Q: The most distinctive residue of this target site is a histidine, on a helix that also carries two glutamates. What does a small protein need in order to bind there? The target is an IrrE N-terminal-like domain-containing protein, and the binder is a 66-residue minibinder.
Target sequence: MILLSHYEELLTKNEHIKIKDTHSLPNGYSGFYKDGVILIDKNLSERRKAEVLYEELAHHKLTYGNILDQSKDINRKFENYARRYGYEAALPLRIIMEAHNYGVSNLYELAEYVQLSEKYIAEILKHYKNKYGIGTNYGEYLITFDPLRVFKYKEI
Starting binder: QSSSITAVRHRRGGDETITVRLDGVYASMIKHADDDDDDLTLLEAIERFSRIVDEVLAEYDEEEDQ

The predicted pose of the binder on its target:
């Protein structure tokens, strides 16, 4: 059985989008999105490629998927929406719950489980804290974000 | 309608995201924040990336003609 990296799985799920990793990007540029095409720097680690791809997919979704009115002058609002959308796509609450049930108990183990960097996960958790405050319910679970904890409600 | 460019730079940790609108066309770039050597202007970077995009689109158009 061949295991796919998070990046490779993400490519498989997005076969309908024109995504190309390339050596042609100038030094210092990790990704580029324009006209429905996503370019990724081929020299990045697999985890970093996944992180960059999530952000560029969010830009694609917001500009191509009719989420925002494309006739509006787009600035910081577009960038903020794209980033938040990408964060939640990269580490949905469902995955946080599944990692807990698998036995993940710290940030290092979570990073290994999802194949994303600890730094990127910390950014995502900050986003969730800004959105939900201390925590939020997810089905039978309570998820908190500072610190990240998952609690399962007991039936009474 | 006159040509215009709007660019927003936004830093997060070690990365810088640059979102650009040029004549109604949306583009987004992600630059590693610790790269102090800026060999290309913003416009030169956009033009270079746009040529790569055009090549990709041309490849897809050829596949559709099959």
């Amino acid at each position: 059985m061949i295991l796919l990296s998070h990046y490779e799985e993400l490519l498989t799920k997005n076969e309908h989008i024109k995504i190309k990793d390339t050596h042609s990007l100038p030094n210092g540029y990790s990704g580029f999105y324009k006209d429905g095409v996503i370019l990724i720097d081929k020299n990045l680690s697999e985890r970093r490629k996944a992180e960059v791809l999530y952000e560029e997919l969010a830009h694609h979704k917001l500009t191509y998927g009719n989420i925002l009115d494309q006739s509006k002058d787009i600035n910081r609002k577009f960038e903020n929406y794209a980033r938040r959308y990408g964060y939640e796509a990269a580490l949905p609450l469902r995955i946080i719950m599944e990692a807990h049930n698998y036995g993940v108990s710290n940030l290092y183990e979570l990073a290994e489980y999802v194949q994303l960097s600890e730094k990127y996960i910390a950014e995502i958790l900050k986003h969730y804290k800004n959105k939900y405050g201390i925590g939020t319910n997810y089905g039978e679970y309570l998820i908190t974000f500072d610190p990240l904890r998952v609690f399962k409600y007991k039936e009474i | 309608q006159s040509s215009s460019i709007t660019a927003v730079r936004h830093r997060r940790g070690g990365d810088e995201t640059i979102t650009v609108r040029l004549d109604g066309v949306y583009a987004s770039m992600i630059k590693h924040a610790d790269d102090d050597d800026d060999d290309l202007t913003l416009l030169e970077a956009i033009e270079r990336f746009s040529r790569i995009v055009d090549e990709v689109l041309a490849e897809y158009d050829e596949e559709e003609d099959q």

A: The histidine is His59, with Glu55 and Glu56 nearby on the target. Beside them lie strands carrying Phe32, Tyr33, Val37 and Leu39, so the site mixes acidic and greasy surface. Every structure and outcome discussed here is computed by a prediction model, and none has been tested by experiment. The starting binder has no confidently predicted placement on the target, and it serves as the first current lead.

Q: Take K31R and F49Y together. Lys31 is on the binder's third strand and Phe49 on its first helix. What happens?

A: The pair is predicted to be harmless, binding about as well as the current lead. Both are mild mutations: arginine keeps lysine's positive charge, and tyrosine keeps the aromatic ring while adding a hydroxyl. Without a trusted pose before or after, no contact can explain the result. The lead stays as it is.

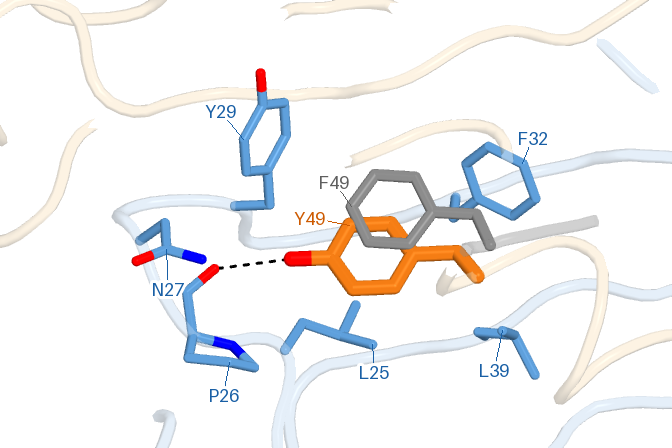
Close-up of F49Y near the target's Leu25, Pro26, Tyr29 and Phe32, with the old side chain gray, the new one orange and the target's residues blue. In every panel, a dashed line is a polar contact in that particular model; the text follows the consensus of the predictions, so the two can differ.

Q: What about S50D with V53Y, both on the binder's helix?

A: This variant is predicted to bind about as well as the current lead, so nothing is carried forward. One mutation adds a negative charge and the other swaps a small greasy side chain for a large aromatic one. The model places neither version confidently, which leaves their roles at the interface unknown.

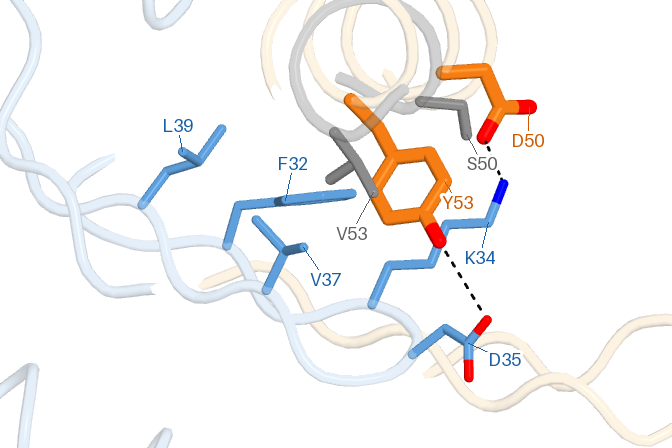
Close-up of V53Y and S50D, with the target's Phe32, Lys34, Val37 and Leu39.

Q: Now R12A, on the first strand, combined with S50R on the helix?

A: Together they are predicted to bind worse, and the lead is kept. One mutation removes a positive charge and the other adds one elsewhere. The two are not separated, and with no reliable pose the contacts cannot say which does the damage.

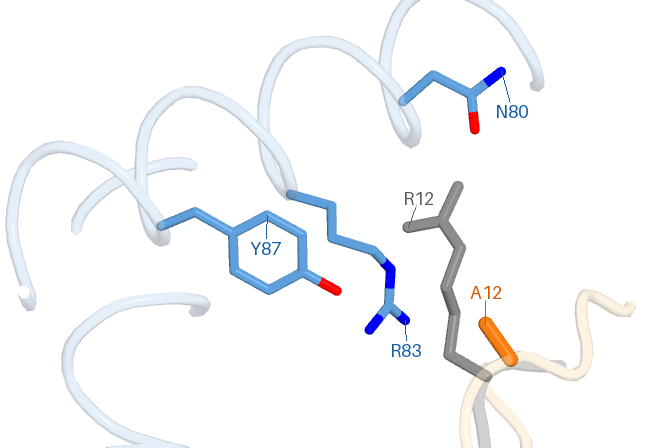
Close-up of R12A, with the target's Asn80, Arg83 and Tyr87.

Q: And V8D on the first strand with K31E on the third?

A: The pair is predicted to be harmful, so the current lead stands. Both mutations make the binder more negative, which may sit badly with a site that has glutamates of its own. That is only an inference, since neither residue has a dependable contact to point to.

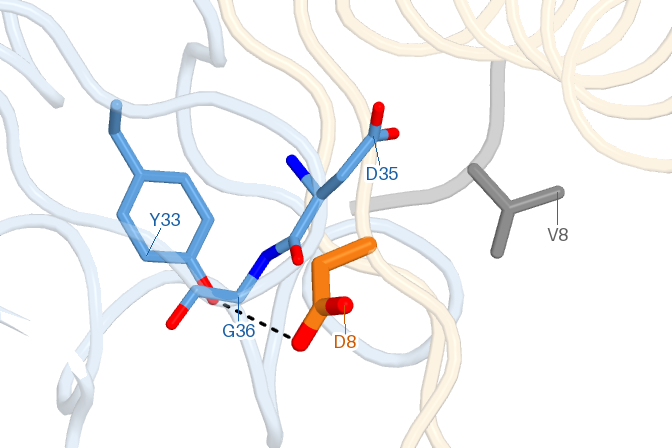
Close-up of V8D, with the old binder laid onto the new pose and the target's Tyr33, Asp35 and Gly36 shown.

Q: Consider Y26P on the third strand and I52L on the helix.

A: Predicted binding gets worse, and neither mutation is kept. Proline has no backbone N-H to offer and tends to disrupt strands, so Y26P is the likelier culprit, while I52L exchanges similar greasy side chains. The pairing leaves that unproven, and the uncertain pose offers no contacts to settle it.

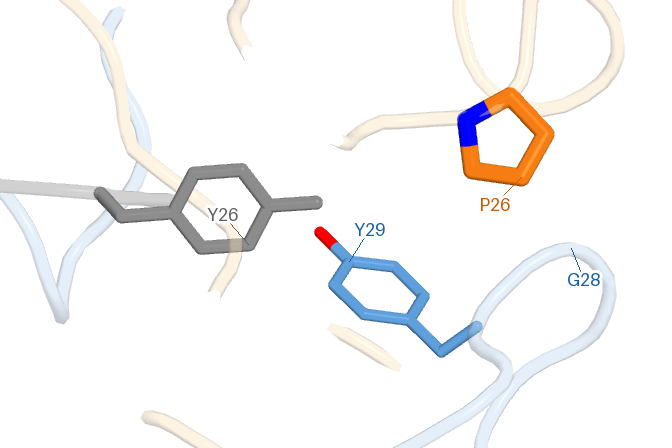
Close-up of Y26P, with the old binder laid onto the new pose and the target's Gly28 and Tyr29 shown.

Q: What does H10E do by itself on the first strand?

A: It is predicted to be harmless. An aromatic, mostly neutral side chain becomes a negative one with no clear change in predicted binding. The placement remains uncertain, so this says little about what position 10 does at the interface. The lead is unchanged.

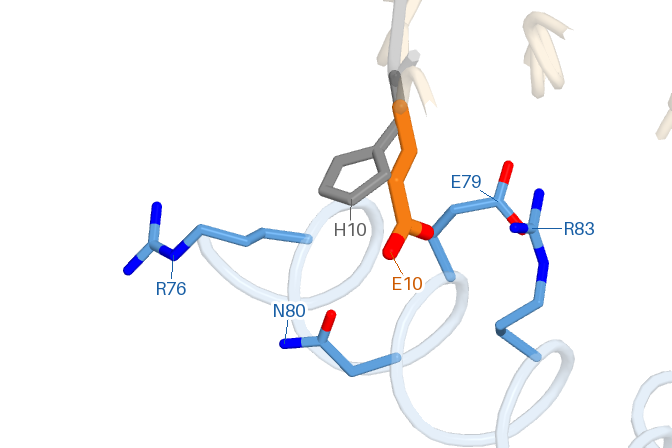
Close-up of H10E, with the target's Arg76, Glu79, Asn80 and Arg83.

Q: And G14P, in a loop, with F49I on the helix?

A: The variant is predicted to bind about as well as the current lead, which therefore stays. Isoleucine gives up the ring of Phe49 but remains greasy, and proline stiffens the loop. Again, no confident contacts exist to show what either residue touches.

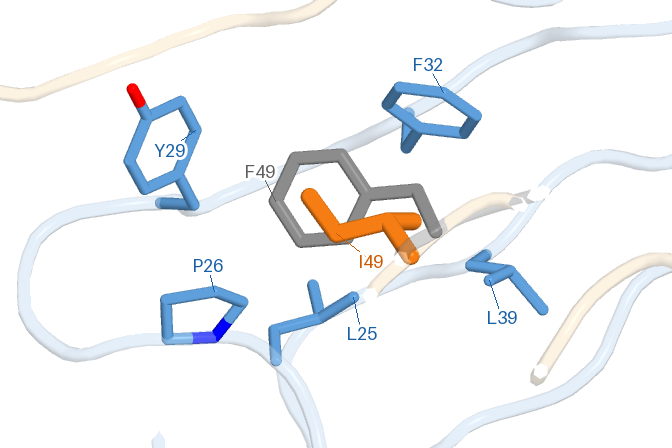
Close-up of F49I, with the target's Leu25, Pro26, Tyr29, Phe32 and Leu39.

Q: Next is S28H alone, on the third strand. It replaces a small polar side chain with a larger aromatic one.

A: It is predicted to bind far better, and the binder now has a confident pose. His28 packs against the target's Glu55, Glu56 and His59 and hydrogen-bonds to Glu56 and His59, while its backbone pairs with that of Tyr33. A plausible reason is that histidine's polar ring can both fill space and hydrogen-bond beside acidic residues, where serine is small. S28H joins the current lead.

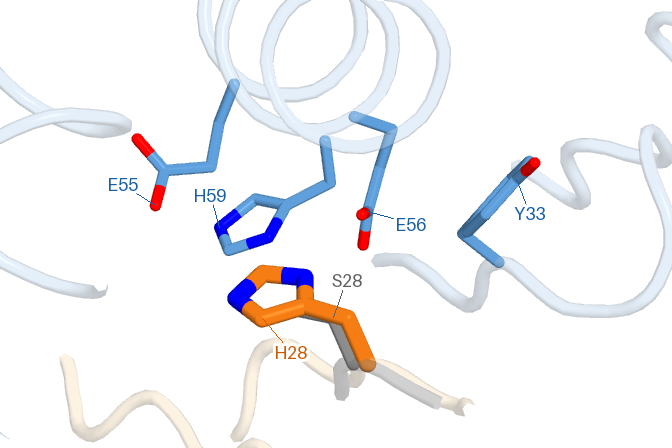
Close-up of S28H, with the target's Tyr33, Glu55, Glu56 and His59.

Q: To that lead, add G13S in a loop and A45V on the helix.

A: The pair is predicted to be helpful, and both mutations are carried forward. Ala45 only grazed the target's Tyr29, whereas Val45 packs firmly on it. Gly13 had no lasting contact, and Ser13 comes lightly against Lys119 and Glu123. The binder's Asp35 loses its packing on Gly28. Valine's larger greasy surface probably suits Tyr29, but the gain cannot be assigned to one mutation.

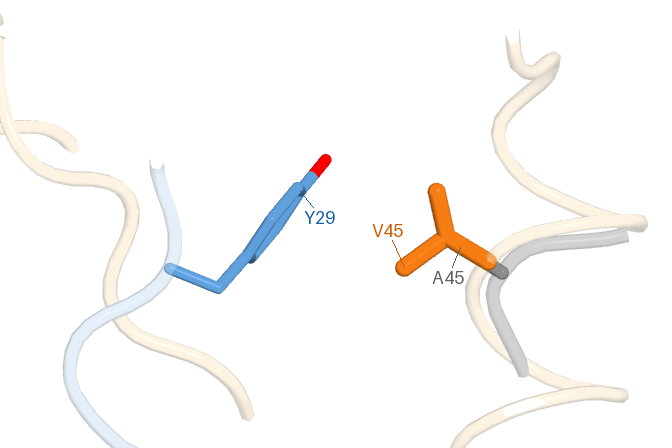
Close-up of A45V, with the target's Tyr29.

Q: How does the lead respond to Y26L on the third strand with D36N in a loop?

A: This variant is predicted to bind far worse, and its confident pose disappears. In the lead, Tyr26 packs among the target's Tyr33, Thr63, Ile74 and Phe78 and hydrogen-bonds to His59, while Asp36 has only slight contact with Asn27. Leucine is greasy but has no hydroxyl to hydrogen-bond, which may explain much of the loss, though D36N is not tested separately. The lead keeps Tyr26 and Asp36.

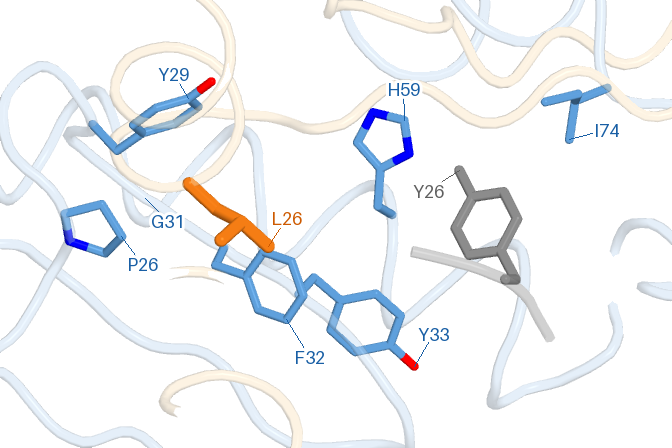
Close-up of Y26L, with the variant laid onto the earlier design's pose and the target's Tyr33, His59 and Ile74 among the residues shown.

Q: What if Glu59 on the binder's helix becomes tyrosine, E59Y?

A: Predicted binding is essentially unchanged, and the lead is not replaced. Glu59 forms a salt bridge with the target's Lys20, and Tyr59 makes no lasting contact there. The inference is that this charge pair adds little to the predicted binding.

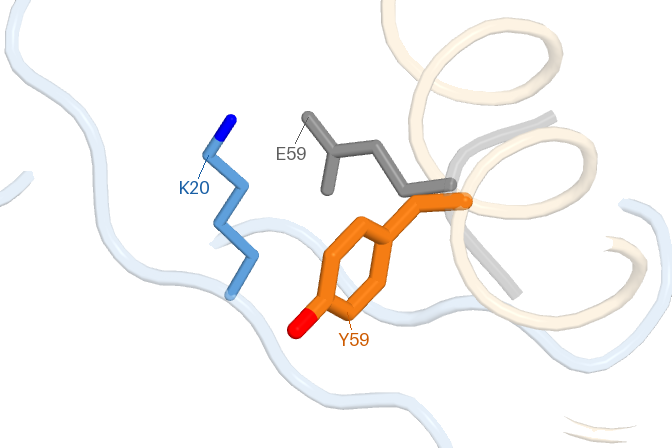
Close-up of E59Y, with the target's Lys20.

Q: Then L40F, in a loop, and R48H, on the helix?

A: They are predicted to be very harmful together, and the confident pose is lost. Leu40 has a light contact with the target's Pro26, and the binder's Arg48 packs on the same proline. Those modest contacts do not explain so large a drop, and the two mutations are not separated. Both original residues stay.

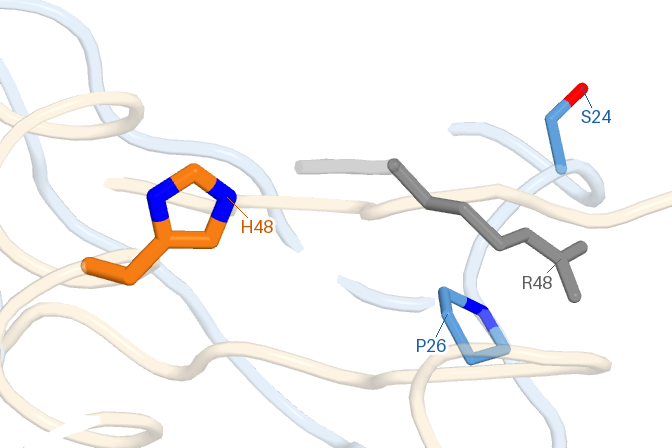
Close-up of R48H, with the variant laid onto the earlier design's pose and the target's Ser24 and Pro26 shown.

Q: V53L is a single mutation on the helix, from one greasy residue to a slightly larger one. How does it fare?

A: It is predicted to bind worse, so Val53 stays. Val53 packs on the target's Phe32, Val37 and Leu39, while Leu53 keeps Val37 but trades the other two for Lys34. The neighboring Val56 also loses its packing on Val37, although Asp35 regains Gly28. Losing greasy contact is the likely cost.

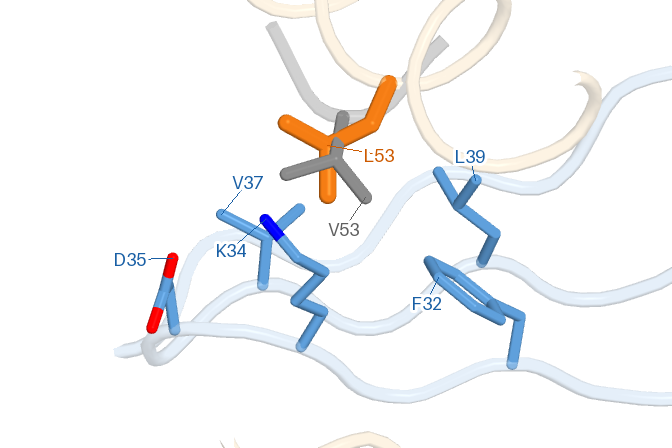
Close-up of V53L, with the target's Phe32, Lys34, Val37 and Leu39.

Q: And A27P, alone on the third strand?

A: Predicted binding becomes far worse, with no confident pose left. Ala27 packs on the target's Phe32 and Lys34 from within a strand. Proline's rigid ring and missing backbone N-H probably disturb that strand. Ala27 remains in the lead.

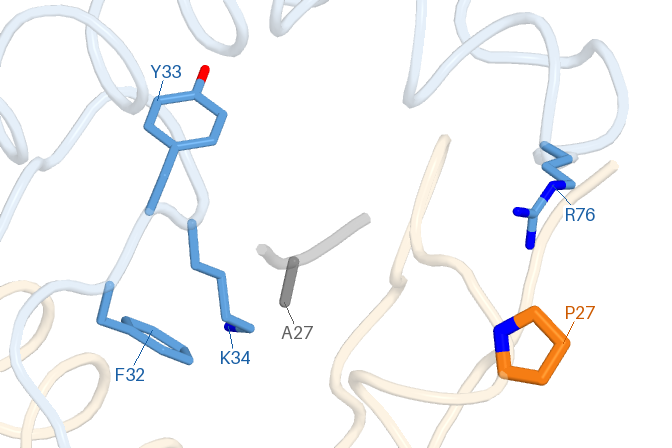
Close-up of A27P, with the variant laid onto the earlier design's pose and the target's Phe32, Tyr33, Lys34 and Arg76 shown.

Q: Try T19N on the second strand with A27V on the third.

A: This variant is predicted to bind better, and both mutations enter the lead. Asn19 keeps what Thr19 had, packing on the target's Ile74 and a hydrogen bond to Glu79. Val27 still packs on Phe32 and Lys34. Elsewhere, the binder's His10 now packs on Glu79 and Asp35 on Gly28. Valine's extra greasy surface may help against Phe32, but the contacts do not separate the two contributions.

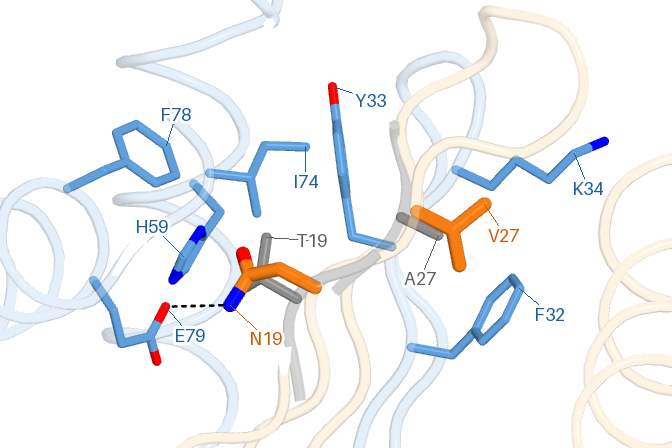
Close-up of T19N and A27V, with the target's Phe32, Lys34, Ile74 and Glu79 among the residues shown.

Q: What about V25N on the third strand with F49M on the helix?

A: The pair is predicted to be harmless, and the lead stays put. Val25 packs on the target's Lys34, a contact Asn25 does not keep. Met49 still packs on Leu25, Pro26, Tyr29 and Phe32, as Phe49 does. Extra packing by Tyr26 on His59 and by Leu40 on Pro26 may offset the loss.

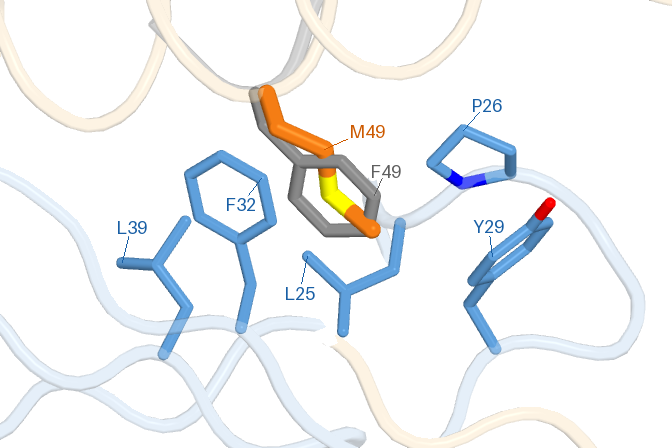
Close-up of F49M, with the target's Leu25, Pro26, Tyr29, Phe32 and Leu39.

Q: Now D15N and I18R, both on the second strand.

A: Together they are predicted to bind worse, so neither is adopted. Asp15 has a salt bridge with the target's Arg48, which Asn15 reduces to a hydrogen bond. Arg18 gains a hydrogen bond to Tyr29, where Ile18 made only slight contact, and Ser13 gains one to Glu123. Losing the charge attraction at Arg48 may outweigh those gains, though I18R could also contribute.

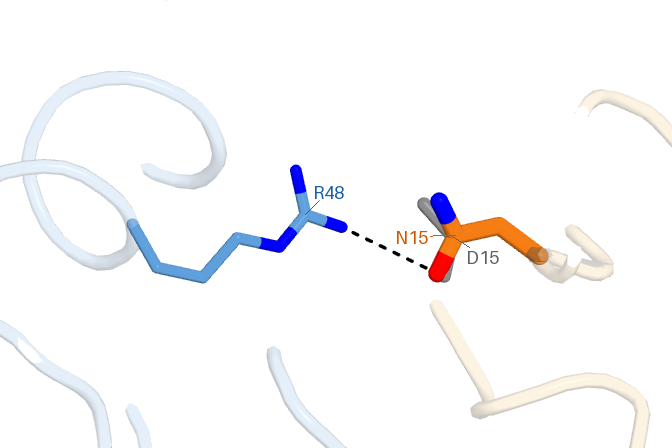
Close-up of D15N, with the target's Arg48.

Q: And R21M on the second strand with F49H on the helix?

A: The variant is predicted to bind far worse, and its confident pose is gone. Arg21 only brushes the target's Ile74, while Phe49 packs on Leu25, Pro26, Tyr29 and Phe32. Histidine is more polar than phenylalanine and so may suit that greasy patch poorly, but R21M is not ruled out. The lead is retained.

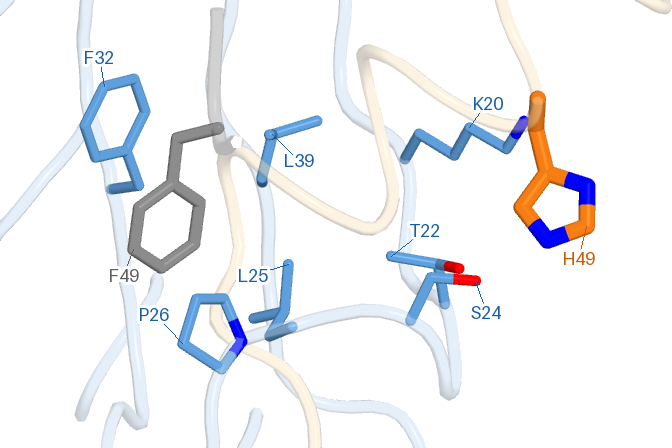
Close-up of F49H, with the variant laid onto the earlier design's pose and the target's Leu25, Pro26 and Phe32 among the residues shown.

Q: Which design is the overall best, then?

A: It is the lead carrying S28H, G13S, A45V, T19N and A27V, predicted to bind far better than the starting binder.
Final binder: QSSSITAVRHRRSGDETINVRLDGVYVHMIKHADDDDDDLTLLEVIERFSRIVDEVLAEYDEEEDQ

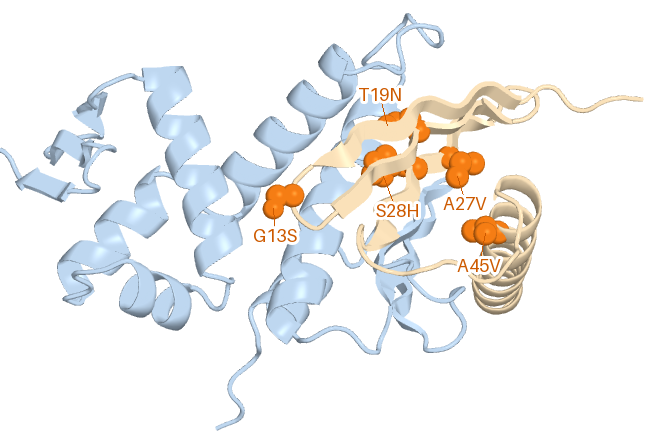
The whole final complex, with the target pale blue, the binder pale orange and the side chains that differ from the start as orange spheres.

Q: What does this target want from a binder?

A: The predictions favor a third strand that pairs with the target's edge and reaches toward His59. Position 28 wants a polar aromatic side chain: histidine, the clearest single gain, also hydrogen-bonds to Glu79 in the final model. Position 26 appears to want tyrosine, which offers both a ring and a hydroxyl, though both of its replacements came with a second mutation. Position 27 favors a small greasy residue, and proline there is predicted to be very harmful on its own.

The helix supplies the greasy side. Val53 is preferred over leucine against Phe32, Val37 and Leu39, and Val45 suits Tyr29. Position 49 seems to accept several greasy side chains, with histidine a doubtful choice. On the second strand, an acidic residue at 15 looks worth keeping opposite the target's Arg48, and Asn19 can hydrogen-bond to Glu79. On the first, Arg12 forms a salt bridge with Glu123 in the final model, despite sitting close to the target's Arg83. Its loss coincided with a worse prediction, but alongside another mutation and before any pose was reliable.

Not every contact matters equally: the salt bridge from Glu59 to Lys20 can go at no predicted cost. What to avoid, above all, is proline in the third strand, along with changes that strip the greasy packing around Phe32.